Fitting a nanobody to a STAS/SEC14 domain protein

The target was a STAS/SEC14 domain-containing protein from a Methylocystaceae bacterium, possibly a single domain of it: MIILDTDFAPWEGERPTGRVQFSVYDEQVLKYNISGCVDKTLLDVYGSIHEPALQKIKQNGGSWYALFVFKNVTEVTDEALDAIYHYLTALKEKQLLSQYSALVFPNEITISKDKQLAFIECFNKAGASCKSFDRESVALDWLFSCSLS

The binder began as this nanobody: QVQLVESGGGLVQAGDSLRLACAASGITIIRYRTGWFRQAPGKEREYIARIGIFGGRTYYADSVKGRYTISRDNAKNTAYLQMNSLKPEDTANYYCAAGKYGFNGEDESEYDYWGQGTQVTVSS

The predicted pose of the binder on its target:
Amino acid sequence: MIILDTDFAPWEGERPTGRVQFSVYDEQVLKYNISGCVDKTLLDVYGSIHEPALQKIKQNGGSWYALFVFKNVTEVTDEALDAIYHYLTALKEKQLLSQYSALVFPNEITISKDKQLAFIECFNKAGASCKSFDRESVALDWLFSCSLS
Amino acid sequence: QVQLVESGGGLVQAGDSLRLACAASGITIIRYRTGWFRQAPGKEREYIARIGIFGGRTYYADSVKGRYTISRDNAKNTAYLQMNSLKPEDTANYYCAAGKYGFNGEDESEYDYWGQGTQVTVSS
Repeated sequence: MIILDTDFAPWEGERPTGRVQFSVYDEQVLKYNISGCVDKTLLDVYGSIHEPALQKIKQNGGSWYALFVFKNVTEVTDEALDAIYHYLTALKEKQLLSQYSALVFPNEITISKDKQLAFIECFNKAGASCKSFDRESVALDWLFSCSLS
Repeated sequence: QVQLVESGGGLVQAGDSLRLACAASGITIIRYRTGWFRQAPGKEREYIARIGIFGGRTYYADSVKGRYTISRDNAKNTAYLQMNSLKPEDTANYYCAAGKYGFNGEDESEYDYWGQGTQVTVSS
């Protein structure tokens, strides 16, 4: 099982205050726990460890589903949204973009609905079928239904 | 009320085969990871096999790989463990378990429901 964490990524610049942890969850789901400020710096650190990990997972011959849980996210910058979109399109071109992505915005999350919708739009525009949910269990149920088609 | 009921255990000779069944009620088995564990006398319970939720992938502990096959019949809401080429060291109480989503399907703590166990005894 691969567990990756931006807090432990090799990095020589100023470190971000936000954090992304991800691992394989229940065999074919990549689960991401996201917290703090989602800014360009966090995405640069994330990209440095995430794409190599996806290449390794692809070598095992599987397609996968993605589950993004926005735990204690306090901010998402516009620059980060731009960076996310470009990163996702690059992943799509490399055949590393998951086909279905579920985003979990818990009810207590403080980022605006407009930012939540912008996140969803980045995934859909890049070619991942994406929906959002307020609970992880409902998101997983949706991913399971996708796996039946 | 959720219930898992194992069956198919018994006394067999080395080299024999057995098929264990785990009949589920109160849950729909394809929506759960199903695992098989065993406990030999005087030992801790150990993971032996599981079948996952997404795509039904199967996984096996090294001690049983190649000899055991896990499967399920969704219409009967039942999981199975086919055990071939049985050895005396396979003697144990066998438990099925069902769990929701998690990070480590070998970990007992990630299984919410457990059967009562069925005894398998392999004589030499």

The target site included an acidic loop, Asp26 and Glu27, flanked by strand residues Tyr25, Gln28 and Val29. Nearby lay Met1, Ile3, Tyr65 and a largely hydrophobic helical face bearing Leu140, Asp141, Leu143, Phe144 and Ser147.

All structures and outcomes here came from a prediction model rather than measurement, and real binding may differ. Mutations were always in the nanobody, and numbering runs sequentially along each chain. The starting sequence, which the model could not place reliably on the target, was the first working design.

The first mutant combined Gly52 to Lys and Ile53 to Val in CDR2 with Tyr101 to Pro in CDR3, and came out behind in the prediction. Neither it nor its parent had a dependable pose, so contacts could not explain why.

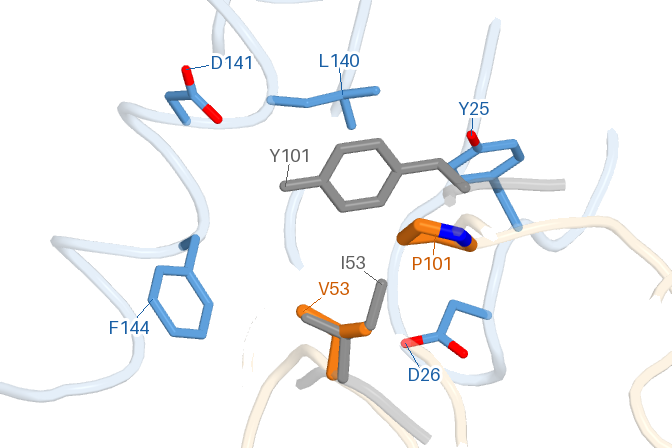
Tyr101 to Pro and Ile53 to Val near target Tyr25, Asp26 and Phe144, with old side chains gray, new ones orange and target residues blue. These views use one predicted model apiece and draw its polar contacts as dashes; a bond that most other predictions lack is treated as absent in the text.

Arg33 to Trp in CDR1, with Gly102 to Gln and Phe103 to Leu in CDR3, was predicted to bind worse. Placement stayed uncertain, and the three effects could not be separated.

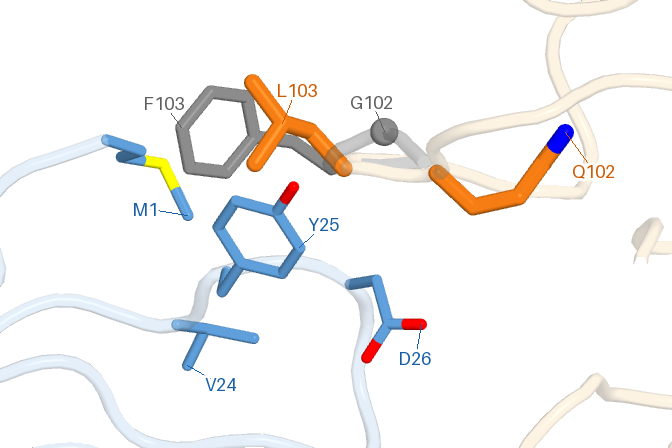
Phe103 to Leu and Gly102 to Gln near target Met1, Val24, Tyr25 and Asp26, with the old binder overlaid on the new pose.

Arg33 to Leu alone was predicted to impair binding. There were no trustworthy contacts to read, though losing a positive charge might be costly against an acidic site.

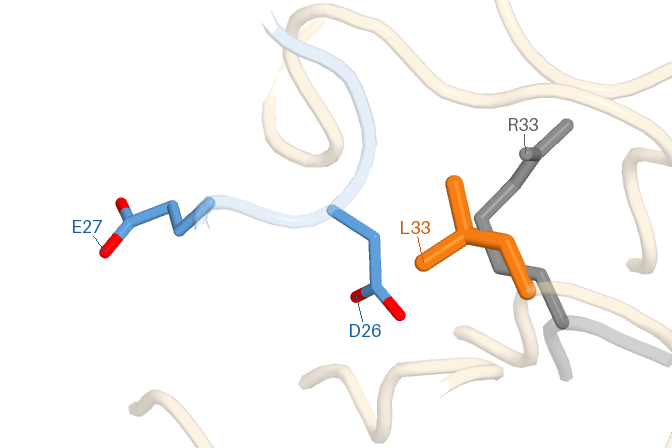
Arg33 to Leu beside target Asp26 and Glu27.

Changing Gly102 to Tyr left the nanobody behind in the prediction, still without a settled pose. CDR3 may have needed glycine's small size or flexibility.

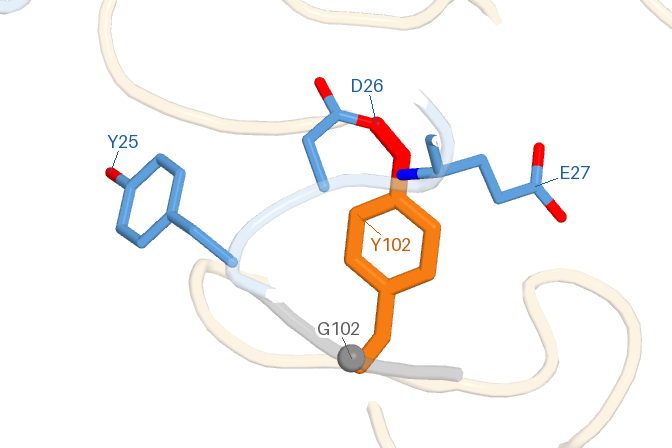
Gly102 to Tyr near target Tyr25, Asp26 and Glu27, with the old binder overlaid on the new pose.

With Arg33 to Ser, predicted binding was worse and the pose unresolved. A small polar replacement had now lost just as a hydrophobic one had, suggesting that arginine itself was useful.

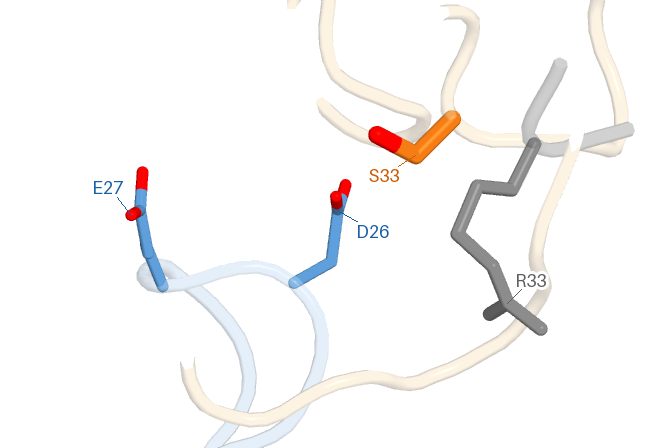
Arg33 to Ser beside target Asp26 and Glu27.

Tyr59 to Leu in CDR2 came out behind in the prediction. It removed an aromatic ring and a hydroxyl, but no reliable structure showed whether either mattered.

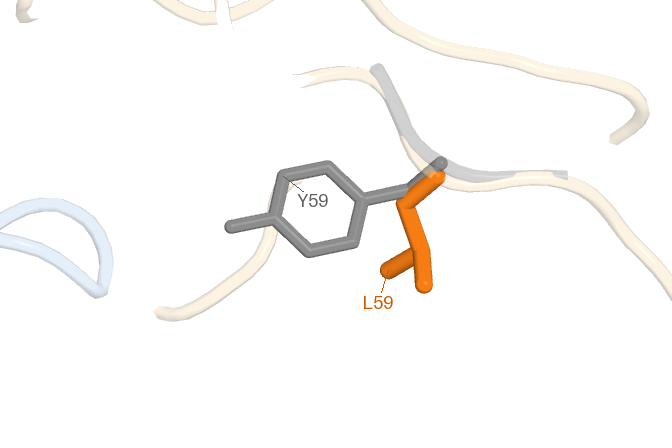
Tyr59 to Leu, with the old binder overlaid on the new pose and no target residue close enough to draw.

Gly52 to Asn was predicted to improve binding, and this mutant became the working design. The model now settled on a pose, in which Asn52 rested against target Asp26 and hydrogen-bonded to its backbone and to Glu27. Glycine has no side chain to offer such bonds, so the short amide plausibly anchored CDR2 on the acidic loop.

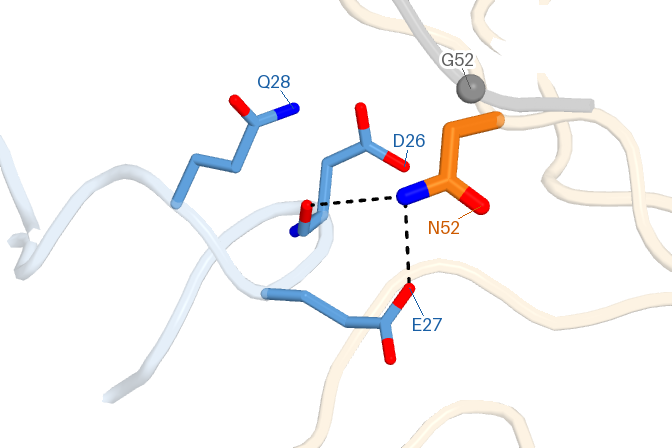
Gly52 to Asn with target Asp26, Glu27 and Gln28.

A mutant carrying Asn52 to Arg, Ile53 to Pro and Arg57 to Asn fell far behind in the prediction, and the pose became uncertain again. Besides replacing the new amide, it altered Ile53, which had lain against target Tyr25 and Asp26, and Arg57, which had hydrogen-bonded to target Gln28. Proline lacks a backbone NH, so it may also have broken the backbone hydrogen bond from Ile53 to Asp26.

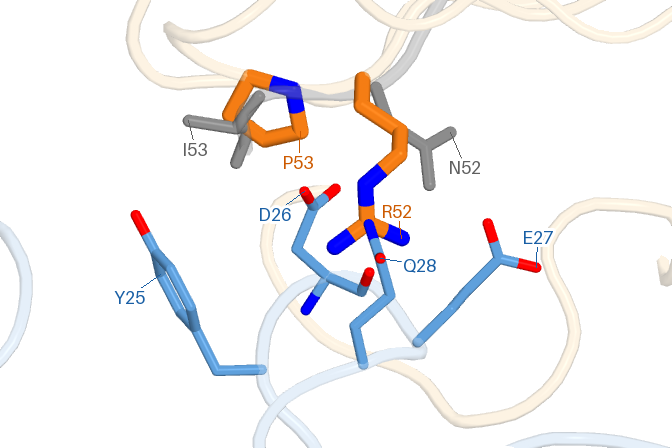
Asn52 to Arg and Ile53 to Pro, overlaid on the earlier pose near target Tyr25 through Gln28.

Together, Asn52 to His, Tyr101 to Asp and Gly105 to Ser were predicted to impair binding severely. Tyr101 had leaned on target Met1 and Tyr25, and the Gly105 backbone had hydrogen-bonded to target Glu27. No clear pose remained. Losing Asn52 or adding negative charge near an acidic loop could each have contributed.

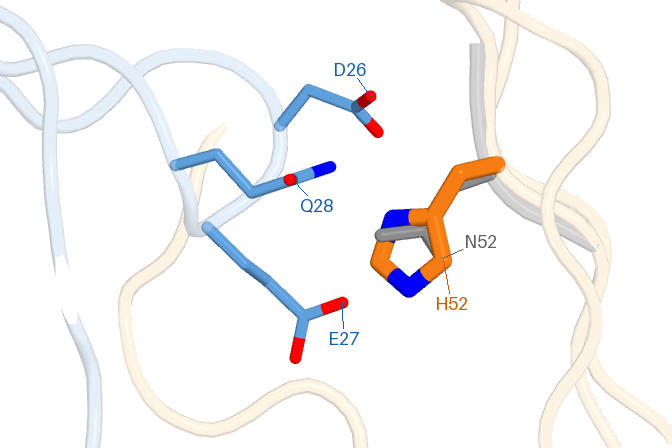
Asn52 to His, overlaid on the earlier pose near target Asp26, Glu27 and Gln28.

Arg33 to Gly, Phe54 to Lys and Asn104 to Arg gave a mutant predicted to bind far worse, with no reliable placement. Arg33 had formed a salt bridge with target Glu27, which Asn104 only grazed. Phe54 had nestled against target Val29, Leu143 and Phe144, a greasy patch probably ill suited to a charged lysine.

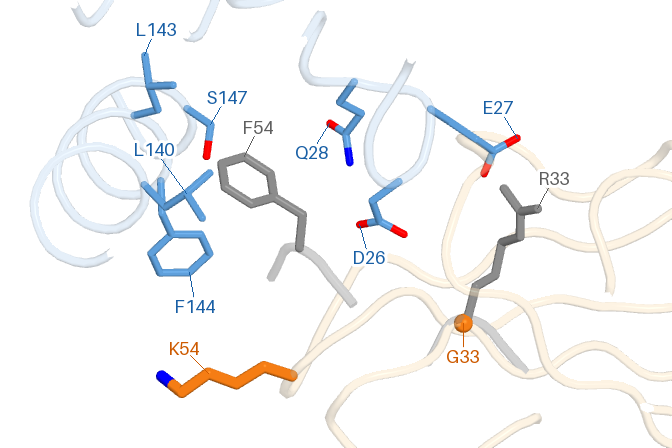
Phe54 to Lys and Arg33 to Gly, overlaid on the earlier pose near target Asp26, Glu27, Leu143 and Phe144.

The combination of Asn52 to Lys, Gly55 to Tyr and Tyr101 to Glu came out behind in the prediction and could not be placed with confidence. It removed the hydrogen-bonding amide, added bulk where Gly55 had brushed target Phe144, and put an acid where a ring had met target Met1 and Tyr25. Any of these might have hurt.

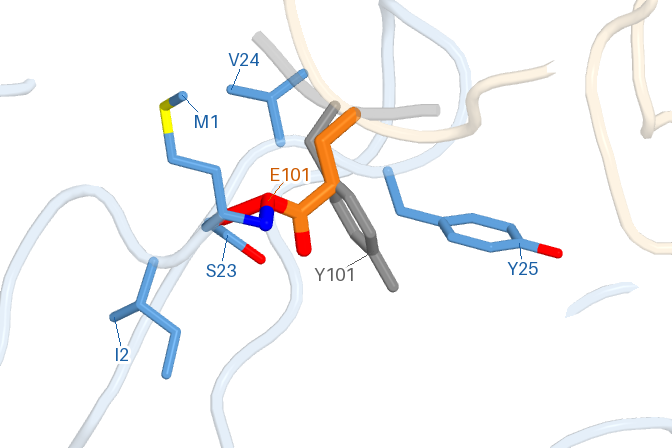
Tyr101 to Glu near target Met1, Ile2, Ser23, Val24 and Tyr25.

Predicted binding was much worse after Phe54 to Tyr, Gly55 to Met and Gly102 to Ile, and the pose was no longer defined. A hydroxyl may have fitted poorly in the hydrophobic patch around Phe54, or branched isoleucine may have disturbed the main-chain hydrogen bond between Gly102 and target Val24.

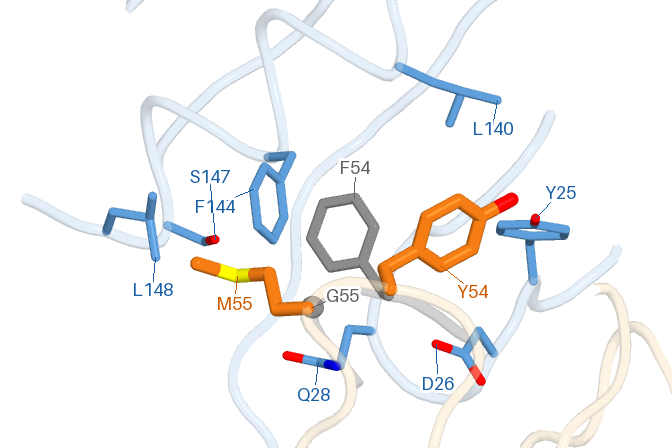
Phe54 to Tyr and Gly55 to Met, overlaid on the earlier pose near target Gln28, Leu140, Phe144 and Ser147.

Tyr101 to Ile came out ahead in the prediction and joined Asn52 in the working design. Where tyrosine had touched target Met1 and Tyr25, isoleucine sat against Tyr25, Asp26 and Val29, and the pose shifted. Arg33 switched its salt bridge from target Glu27 to Asp26, Tyr59 reached target Glu27, and Gly102 gained a main-chain hydrogen bond with target Asp26, while Ile53 lost its hold on that residue. The compact hydrophobic side chain may have let CDR3 sit more snugly against the loop.

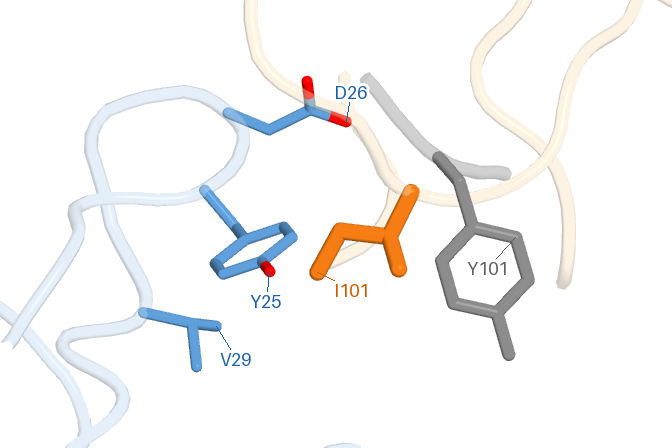
Tyr101 to Ile with target Tyr25, Asp26 and Val29, the old binder overlaid on the new pose.

Gly55 to Trp was predicted to impair binding greatly. The glycine backbone had hydrogen-bonded to target Ser147. Tryptophan instead spread over target Gln28, Ser63, Trp64, Tyr65 and Ser147, while the nanobody's Arg57 lost contact with Gln28. The extra packing apparently did not repay the lost interactions, or the loop may have needed a backbone shape that glycine adopts more easily.

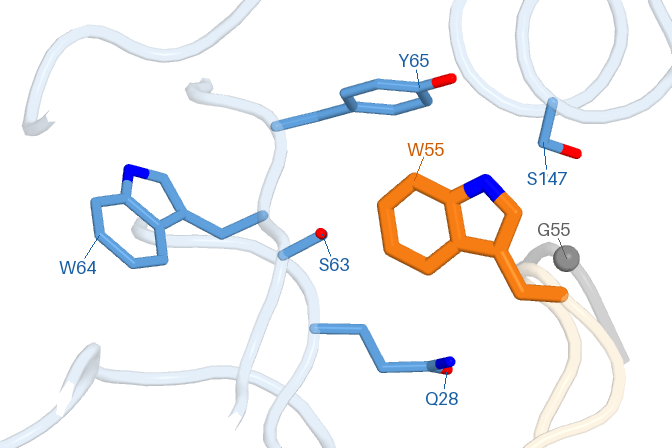
Gly55 to Trp among target Gln28, Ser63, Trp64, Tyr65 and Ser147.

Lys100 to Arg in CDR3 came out behind in the prediction. Neither side chain made a lasting contact with the target, and Ile101 gained packing against target Leu140, so the contacts did not explain the loss.

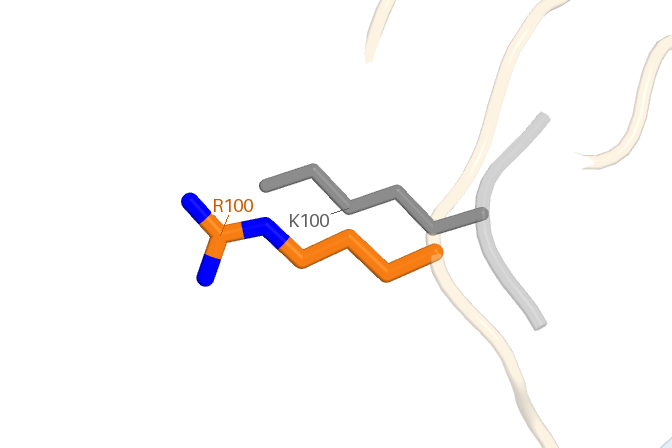
Lys100 to Arg, with no target residue close enough to draw.

A mutant with Ile30 to Trp, Phe54 to Asn and Tyr59 to Asn was predicted to bind far worse and had no dependable pose. Ile30 had touched target Phe144, Tyr59 had touched target Glu27, and Phe54 had lain among target Val29, Tyr65, Leu143, Phe144 and Ser147. Every mutant replacing Phe54 had fallen far behind, which suggested the ring mattered, although it was never changed alone.

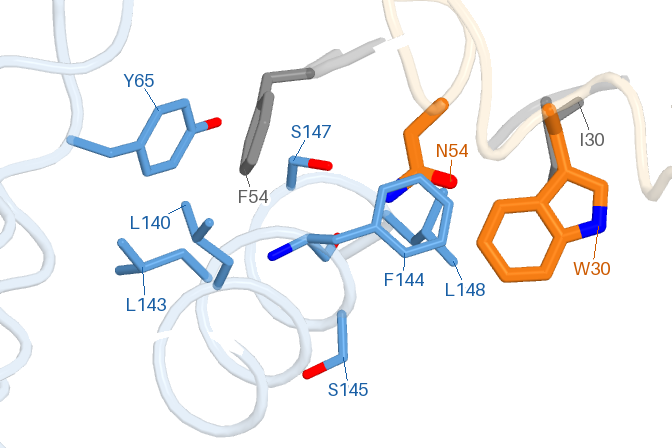
Phe54 to Asn and Ile30 to Trp, overlaid on the earlier pose near target Tyr65, Leu140, Leu143 and Phe144.

Lys100 to Arg, Phe103 to Leu and Gly105 to Ala together came out far ahead in the prediction, and all three were kept. Arg100 now lay against target Leu140 and formed a salt bridge with Asp141. Leu103 met target Ile3 and Tyr25, where phenylalanine had met Met1 and Tyr25. Ala105 just grazed target Asp26, where glycine had made no steady contact. Both Phe54 and Ile101 gained contact with target Leu140, Phe54 also reached target Gln28, and the nanobody's Glu110 no longer sat near the like-charged Asp26. Arg100 had lost alone and Leu103 had lost in other company, so the mutations may have worked by reshaping CDR3 together. None could be credited individually.

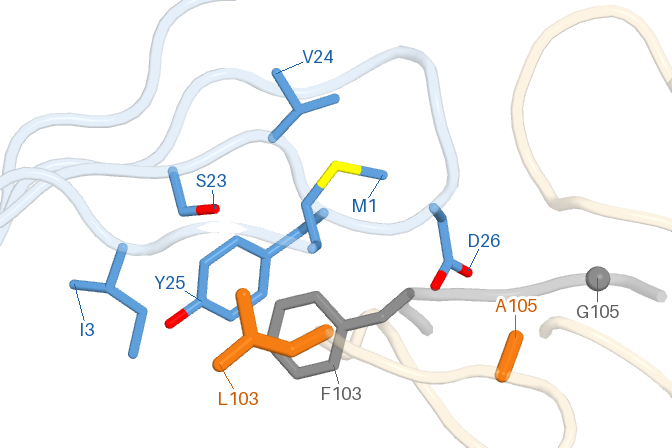
Phe103 to Leu and Gly105 to Ala near target Met1, Ile3, Tyr25 and Asp26.

That mutant was the best design overall, with a confidently modelled interface and far better predicted binding than the start. It carried Asn52, Arg100, Ile101, Leu103 and Ala105: QVQLVESGGGLVQAGDSLRLACAASGITIIRYRTGWFRQAPGKEREYIARINIFGGRTYYADSVKGRYTISRDNAKNTAYLQMNSLKPEDTANYYCAAGRIGLNAEDESEYDYWGQGTQVTVSS

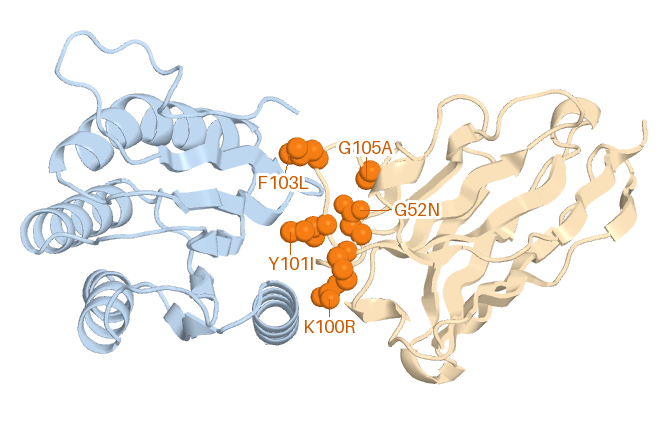
The final complex, with the target pale blue, the nanobody pale orange and side chains that differ from the start as orange spheres.

Against this target, the predictions favored polar and positive partners for the acidic residues. The nanobody's Asn52 hydrogen-bonded to the target's acidic loop, Arg33 and Arg50 paired with target Asp26 and Glu27 respectively, and Arg31 and Arg100 paired with target Asp141. The hydrophobic surface was best served by Phe54 between the target's strands and helix, Ile30 and Ile53 on target Phe144, and compact aliphatic side chains at nanobody positions 101 and 103 around target Tyr25.

The predictions also favored keeping the nanobody's Tyr59 and its glycines at 55 and 102. They argued against bulk at those glycines and against removing Arg33. On the weaker evidence of combined mutations, they also discouraged replacing Asn52 or Phe54, or putting an acidic side chain at position 101.